The surface this nanobody covered lay mostly on the β-strands of its target, a bacterial cupin type-2 domain-containing protein, and spilled onto the adjoining loops.

Target sequence: MEPVNIENLKQFSKEGFRPNIIYMGTRFKIPLICMEDGQFIPPHPSAAGIFYVVEGTAEFTIVGEVKEVGAGSIVIASHGTERGIKAKGRLVVIAFHIT

Starting nanobody: QVQLQESGGGLVQAGGSLRLSCAASGSTFRIIIMGWYRQAPGKEREFVAGISKEGYTGYADSVKGRFTISRDNAKNTVYLQMNSLKPEDTAVYYCAVTIPYSDEDYALGLGFNIYWGQGTQVTVSS

Structure prediction before any mutation:
Amino acid sequence: MEPVNIENLKQFSKEGFRPNIIYMGTRFKIPLICMEDGQFIPPHPSAAGIFYVVEGTAEFTIVGEVKEVGAGSIVIASHGTERGIKAKGRLVVIAFHIT
Amino acid sequence: QVQLQESGGGLVQAGGSLRLSCAASGSTFRIIIMGWYRQAPGKEREFVAGISKEGYTGYADSVKGRFTISRDNAKNTVYLQMNSLKPEDTAVYYCAVTIPYSDEDYALGLGFNIYWGQGTQVTVSS
């Protein structure tokens, strides 16, 4: 697989949230999540996830606890724990979901 | 198929209040977010407010503290209480529902569709 430059894969829409999928495999998946201000993914249980904030500010909700994080931050959610993401301004997050 | 019916728009003086309602019908079991977007003439449609089934909310900064979103899950209905209205709030307000592409996509955060109502006009006069 060739190296991927995420700058060419950033996609924003005010009309809908659609991650660009960098990798979809059997052991892990890598979505590139681009959100406009105020867009959010409500807290929900999911696979173990590692989230790196590439750009902007995110409000993560992990098991009911809210944390605001900026670019350069890593957030980890264990398998089955509830997690949510809310954009504060434009947000770019790369996620690594471990299946 | 999801069908959306907005109501509650109209003309109001600055400083006044309006309450918008939107009822969803059809295949509603997969709706994860109900909310409102708005579009002023010559501008792009923008997010206003959203609420999940569990009651988690998001607001645009421009309406925070003035608008309150609420949801009646039994009726599949979302409400937007708009207080302290300003001329800048003048727009067509669209009810919106967010439905994941599939249950797997929702669980992995991989994608959502937004389905739109026909819109209701809100006009705030000086």

All structures and binding effects described here came from prediction, and none was measured. Numbering runs sequentially along each chain rather than following an antibody scheme. Replacements were always in the binder, and the starting design had no reliably modelled pose.

Following G109M in CDR3, the complex showed greatly improved predicted binding. A defined pose emerged, with the new methionine against target Ile33, Ile41, His44, Phe51, Arg83 and Ile85. Glycine had no side chain to offer this largely hydrophobic pocket, so a long, flexible, nonpolar one plausibly anchored the loop. This mutant became the current lead.

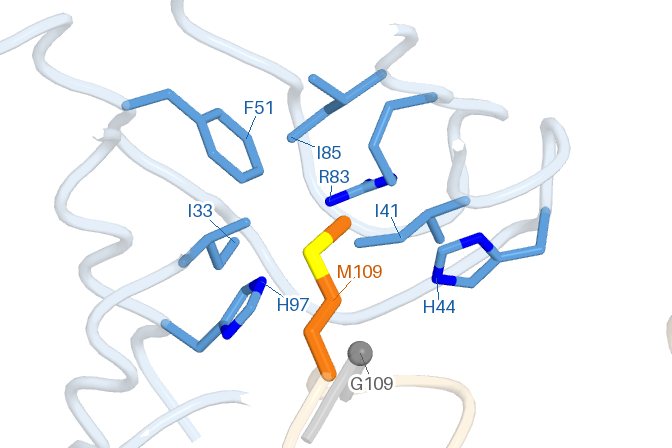
G109M beside target Ile33, Ile41, Phe51 and Ile85, with the old side chain gray, the new one orange and target residues blue. The close-ups each come from a single predicted structure, whose polar contacts are dashed; a bond that most other predictions lack is treated as absent in the text.

With Y59K, L108K and L110F together, the binder's predicted hold was looser. Binder Leu108 had rested against target Lys29, His97 and Thr99, whereas lysine made no lasting contact, perhaps repelled by Lys29. Binder Phe110 kept the leucine's partners, and position 59 lost only a glancing touch. Position 108 was the likeliest cause, though it was not isolated.

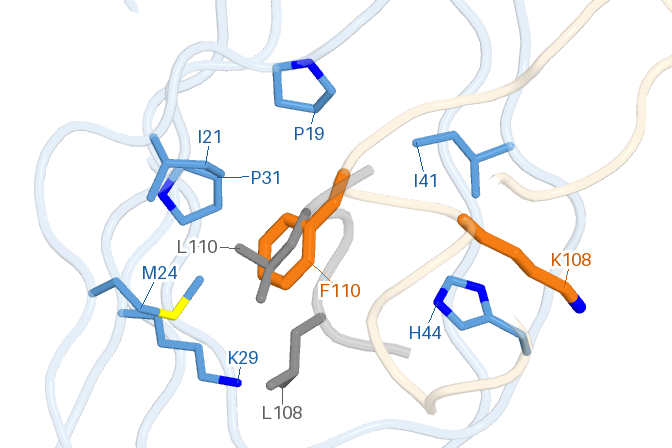
L110F and L108K near target Ile21, Met24, Lys29 and Pro31.

What G50W did was sharply reduce predicted binding. This CDR2 glycine had just grazed target Phe40, and with tryptophan no dependable pose remained. There was probably no room for a large ring.

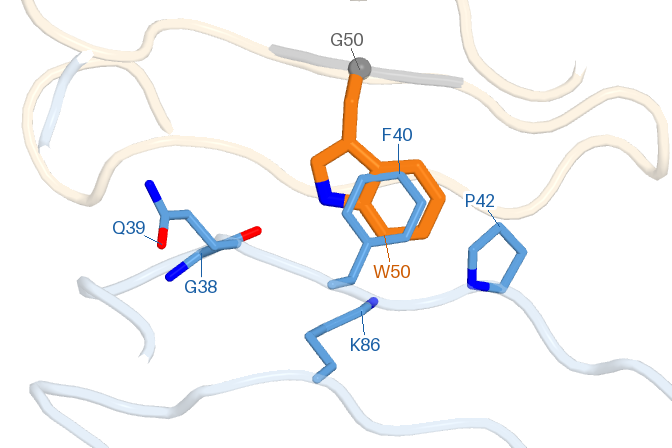
G50W, laid onto the earlier design's pose, near target Gln39, Phe40 and Pro42.

The S52I mutant was a predicted step back from the current lead. Serine and isoleucine both lay against target Pro42, and binder Tyr106 now reached it too, so the contacts did not explain the decline.

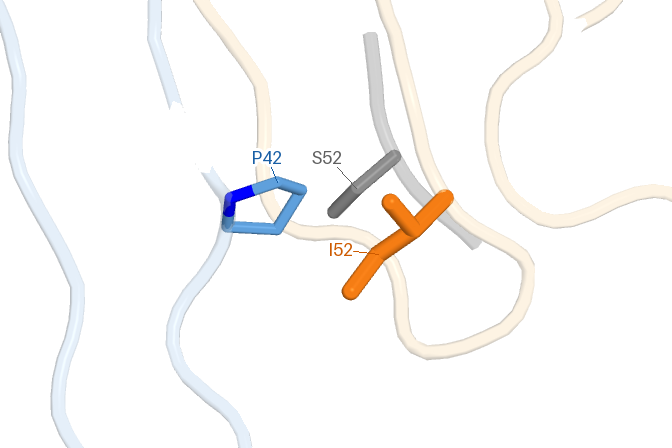
S52I beside target Pro42.

After G58N, the complex showed improved computed binding. Where the CDR2 glycine had only skimmed the surface, asparagine hydrogen-bonded to the backbone of target Gly38 and leaned on Phe40 and Lys86. A small amide suited that exposed backbone, although new hydrogen bonds from binder Phe112 to target Phe17 and binder Asn113 to target Arg18 may have helped. The replacement was carried forward.

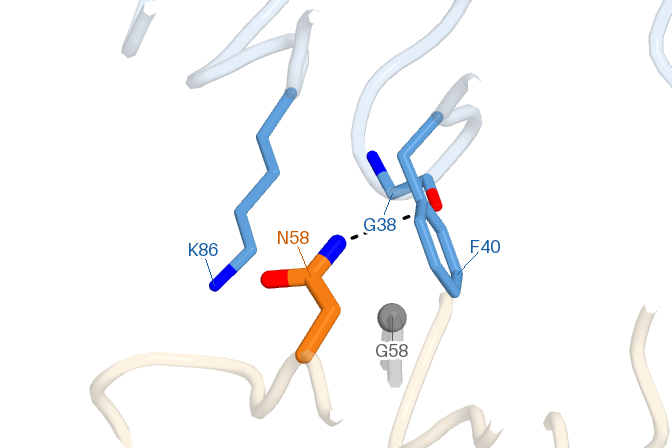
G58N beside target Gly38, Phe40 and Lys86.

Combining F29S, A107Q, L108F and I114H tightened the predicted hold. Binder His114 kept the isoleucine's backbone pairing with target Glu15 and turned a packing contact with Gln39 into a hydrogen bond. Binder Gln107 added packing on target Ser46, and binder Phe108 reached target Thr99. Position 29 of the binder stayed off the interface. Credit could not be divided here, and all four entered the current lead.

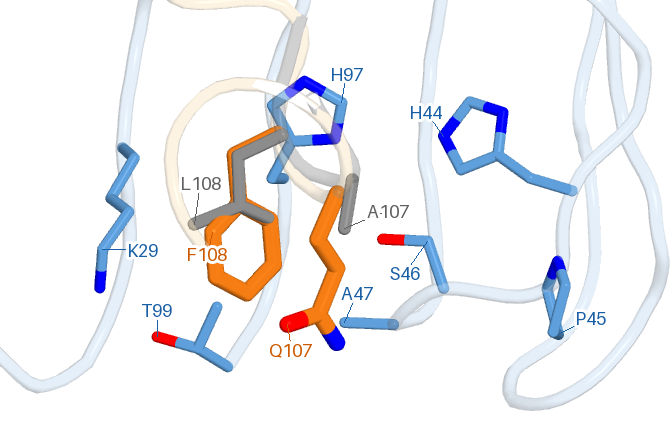
L108F and A107Q near target Lys29, Ser46, His97 and Thr99.

The combination of N58G, Y106L, F108L and H114I cut predicted binding substantially. Binder Tyr106 had lain against target Pro42 and His44, but leucine merely brushed His44. Position 108 came away from the target, and the hydrogen bonds to target Gly38 and Gln39 disappeared. The losses were too widespread to assign to one replacement.

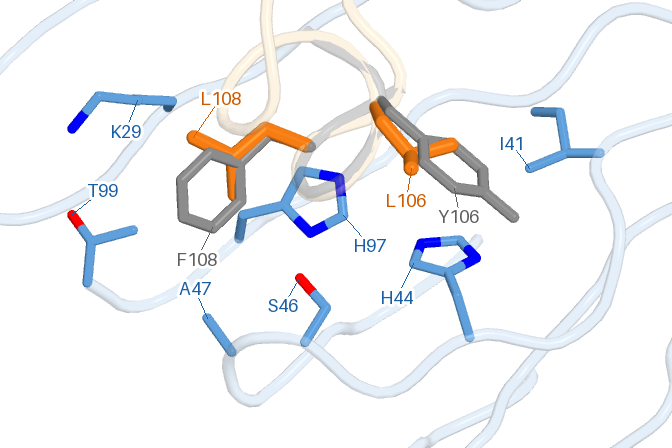
F108L and Y106L near target Lys29, His44, His97 and Thr99.

N58M fell far behind the current lead in predicted binding. Methionine still touched target Phe40 and Lys86 but made no hydrogen bond to Gly38. Nearby, binder Tyr56 lost its contacts with target Phe40, Thr61 and Lys86, suggesting that the longer side chain crowded out a useful neighbor.

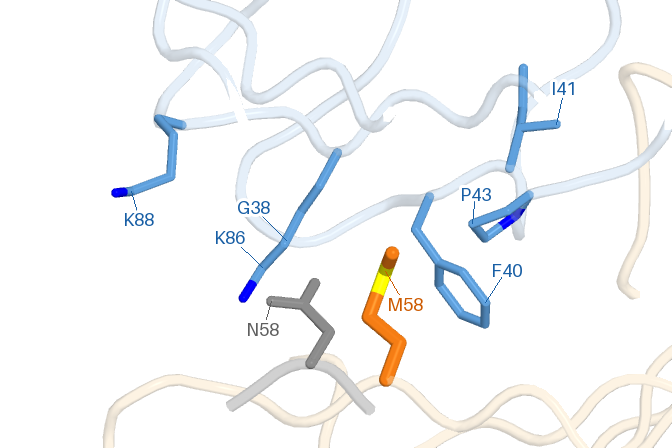
N58M near target Gly38, Phe40 and Lys86.

Following Y56I, Y106N and F108S, modelled binding was severely impaired, and the binder could no longer be placed reliably. Its Tyr56 had covered target Phe40, Pro42, Pro43 and Lys86 and hydrogen-bonded to Thr61, while the other two rings had packed around target His44 and His97. Removing all three probably stripped away too much contact surface.

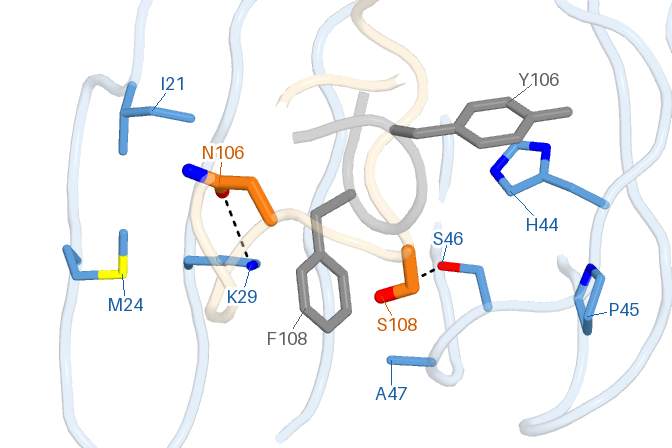
F108S and Y106N near target Lys29, His44 and Ser46.

With H114S alone, the predicted hold was much looser. Serine preserved the backbone pairing with target Glu15 but lost the packing on Glu15 and Gly16 and the hydrogen bond to Gln39. Binder Tyr106 also let go of target Pro42 and His44. The histidine side chain apparently helped seat the wider CDR3 loop.

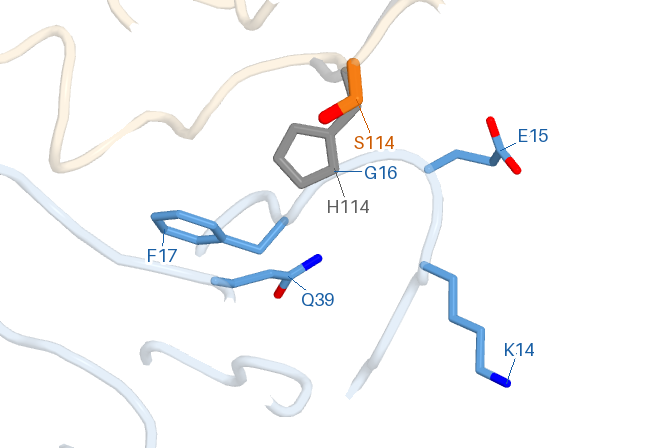
H114S beside target Glu15, Gly16 and Gln39.

The effect of L110W was a large drop in predicted binding. Leucine had fitted against target Ile21, Met24 and Pro31, whereas tryptophan traded Pro31 for Pro19. Binder residues 106 to 108 each lost some packing, as though the bulky ring had displaced the loop from this hydrophobic patch.

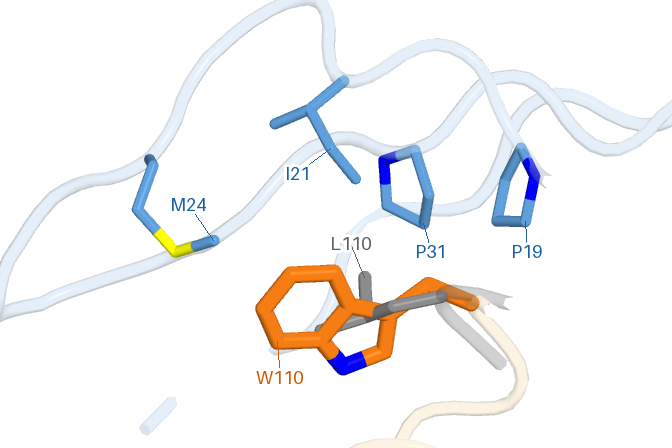
L110W among target Pro19, Ile21, Met24 and Pro31.

The mutant carrying N58G, F108L and N113D was a predicted improvement on the current lead and took its place. Binder Leu108 held the same contacts as phenylalanine, while positions 58 and 113 gave up their hydrogen bonds to target Gly38 and Arg18. The gain may have come from a shift in pose. Framework Tyr37 of the binder now met target Lys14, Glu15 and Gly16, and binder Lys64 was no longer close to the like-charged target Lys88. No single replacement could be credited, but neither Asn58 nor Phe108 was indispensable.

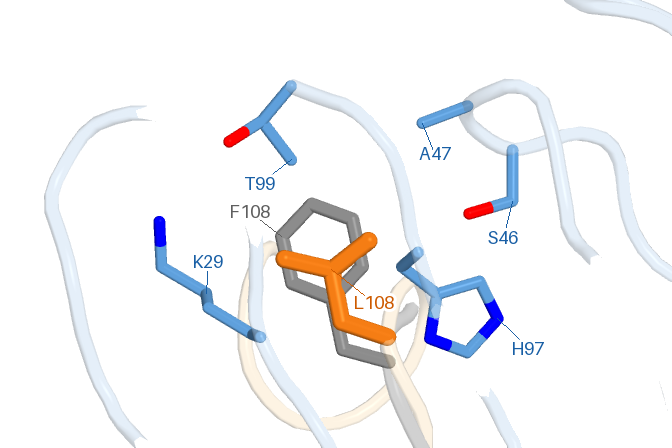
F108L near target Lys29, His97 and Thr99.

After H114I, the complex showed heavily impaired predicted binding. In the current lead, histidine lay against target Gly16 and Phe17 and hydrogen-bonded to the Phe17 backbone. Isoleucine touched Glu15 and Gly16 without that bond, and binder Tyr37 lost its own bond to target Gly16. Together with the serine result, this suggested that the site needed both bulk and a polar group.

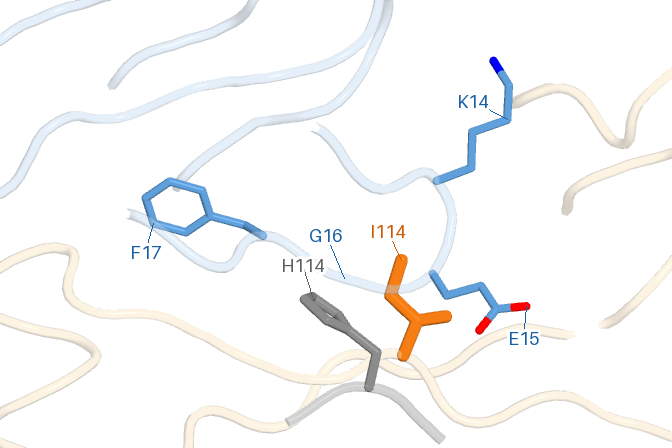
H114I beside target Glu15, Gly16 and Phe17.

Y106A loosened the predicted hold. Alanine lost the tyrosine's packing on target Pro42 and its backbone hydrogen bond to His44, which it now only grazed. Binder Tyr56 picked up Pro42, but that seemingly did not make up for the missing ring.

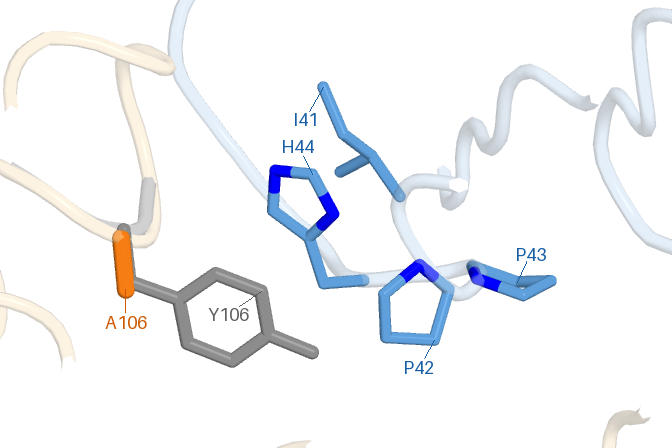
Y106A beside target Pro42 and His44.

Together, Q107A, L110I and H114I reduced predicted binding markedly. Binder Ala107 kept the backbone hydrogen bonds to target His44 and Ser46. Binder Ile110 no longer reached target Lys29, and binder Glu104 lost its salt bridge to that lysine. H114I again removed the bond to target Phe17 and had been costly alone, so the other two could not be judged.

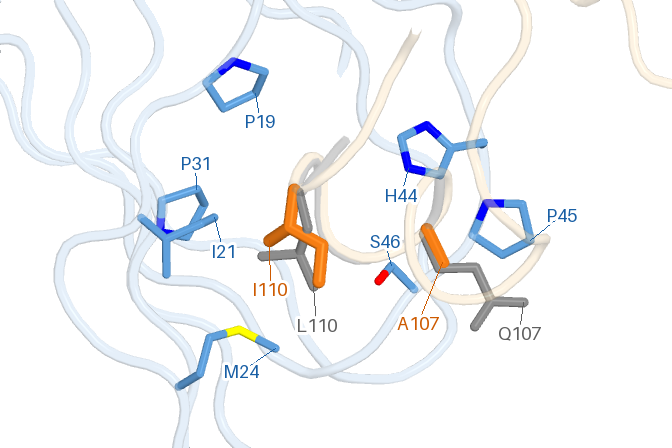
L110I and Q107A near target Ile21, Met24, Pro31 and Ser46.

The T57V, Y101M and Y106E mutant was a predicted regression from the current lead. Binder Val57 retained the backbone hydrogen bond to target Lys86, and position 101 made no steady contact in either form. Binder Glu106 kept its backbone bond to target His44 but not the packing on Pro42 and His44, echoing the alanine result without isolating the cause.

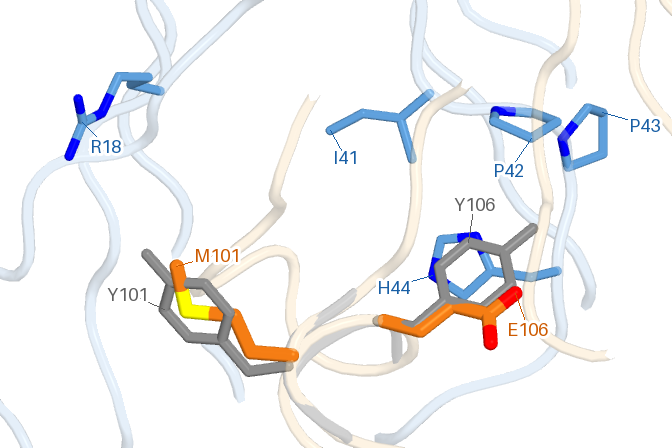
Y106E and Y101M near target Arg18, Pro42 and His44.

The best design overall was therefore the lead produced by N58G, F108L and N113D. With positions 58 and 108 restored, it differed from the start by F29S, A107Q, G109M, N113D and I114H. It had a confidently modelled interface and far better predicted binding than the starting nanobody.

Final nanobody: QVQLQESGGGLVQAGGSLRLSCAASGSTSRIIIMGWYRQAPGKEREFVAGISKEGYTGYADSVKGRFTISRDNAKNTVYLQMNSLKPEDTAVYYCAVTIPYSDEDYQLMLGFDHYWGQGTQVTVSS

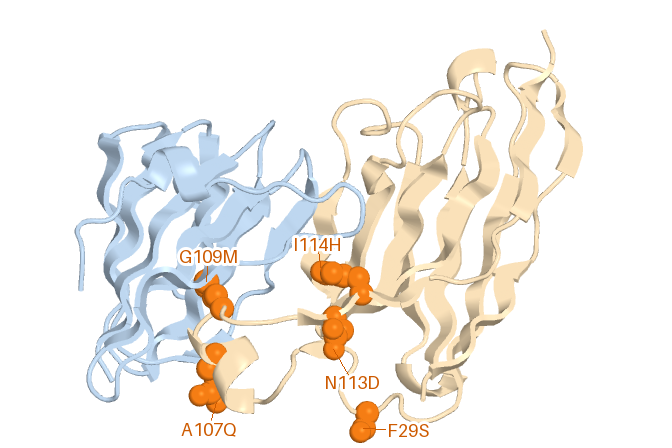
The whole final complex, with the target pale blue, the binder pale orange and side chains that differ from the start as orange spheres.

Against this target, the predictions favored a hydrophobic CDR3 anchor flanked by backbone hydrogen bonds. Binder Met109 filled the pocket around target Ile33, Ile41, Phe51 and Ile85. Beside it, position 110 did best with leucine on target Ile21, Met24 and Pro31, and position 108 accepted leucine or phenylalanine near target His97. The backbone of binder residues 106 to 108 bonded to target His44, Ser46 and His97. Tyrosine was preferred at 106, over target Pro42 and His44, and histidine at 114, against target Gly16 and Phe17. Binder Tyr56 on target Phe40, the framework contacts around target Lys14, and the salt bridge from binder Glu104 to target Lys29 also looked worth preserving.

The predictions argued against tryptophan at binder positions 50 and 110, isoleucine at 52, methionine at 58, alanine at 106, and serine or isoleucine at 114. Less certainly, since those replacements came in groups, they also disfavored lysine at 108 and removing several interface rings at once.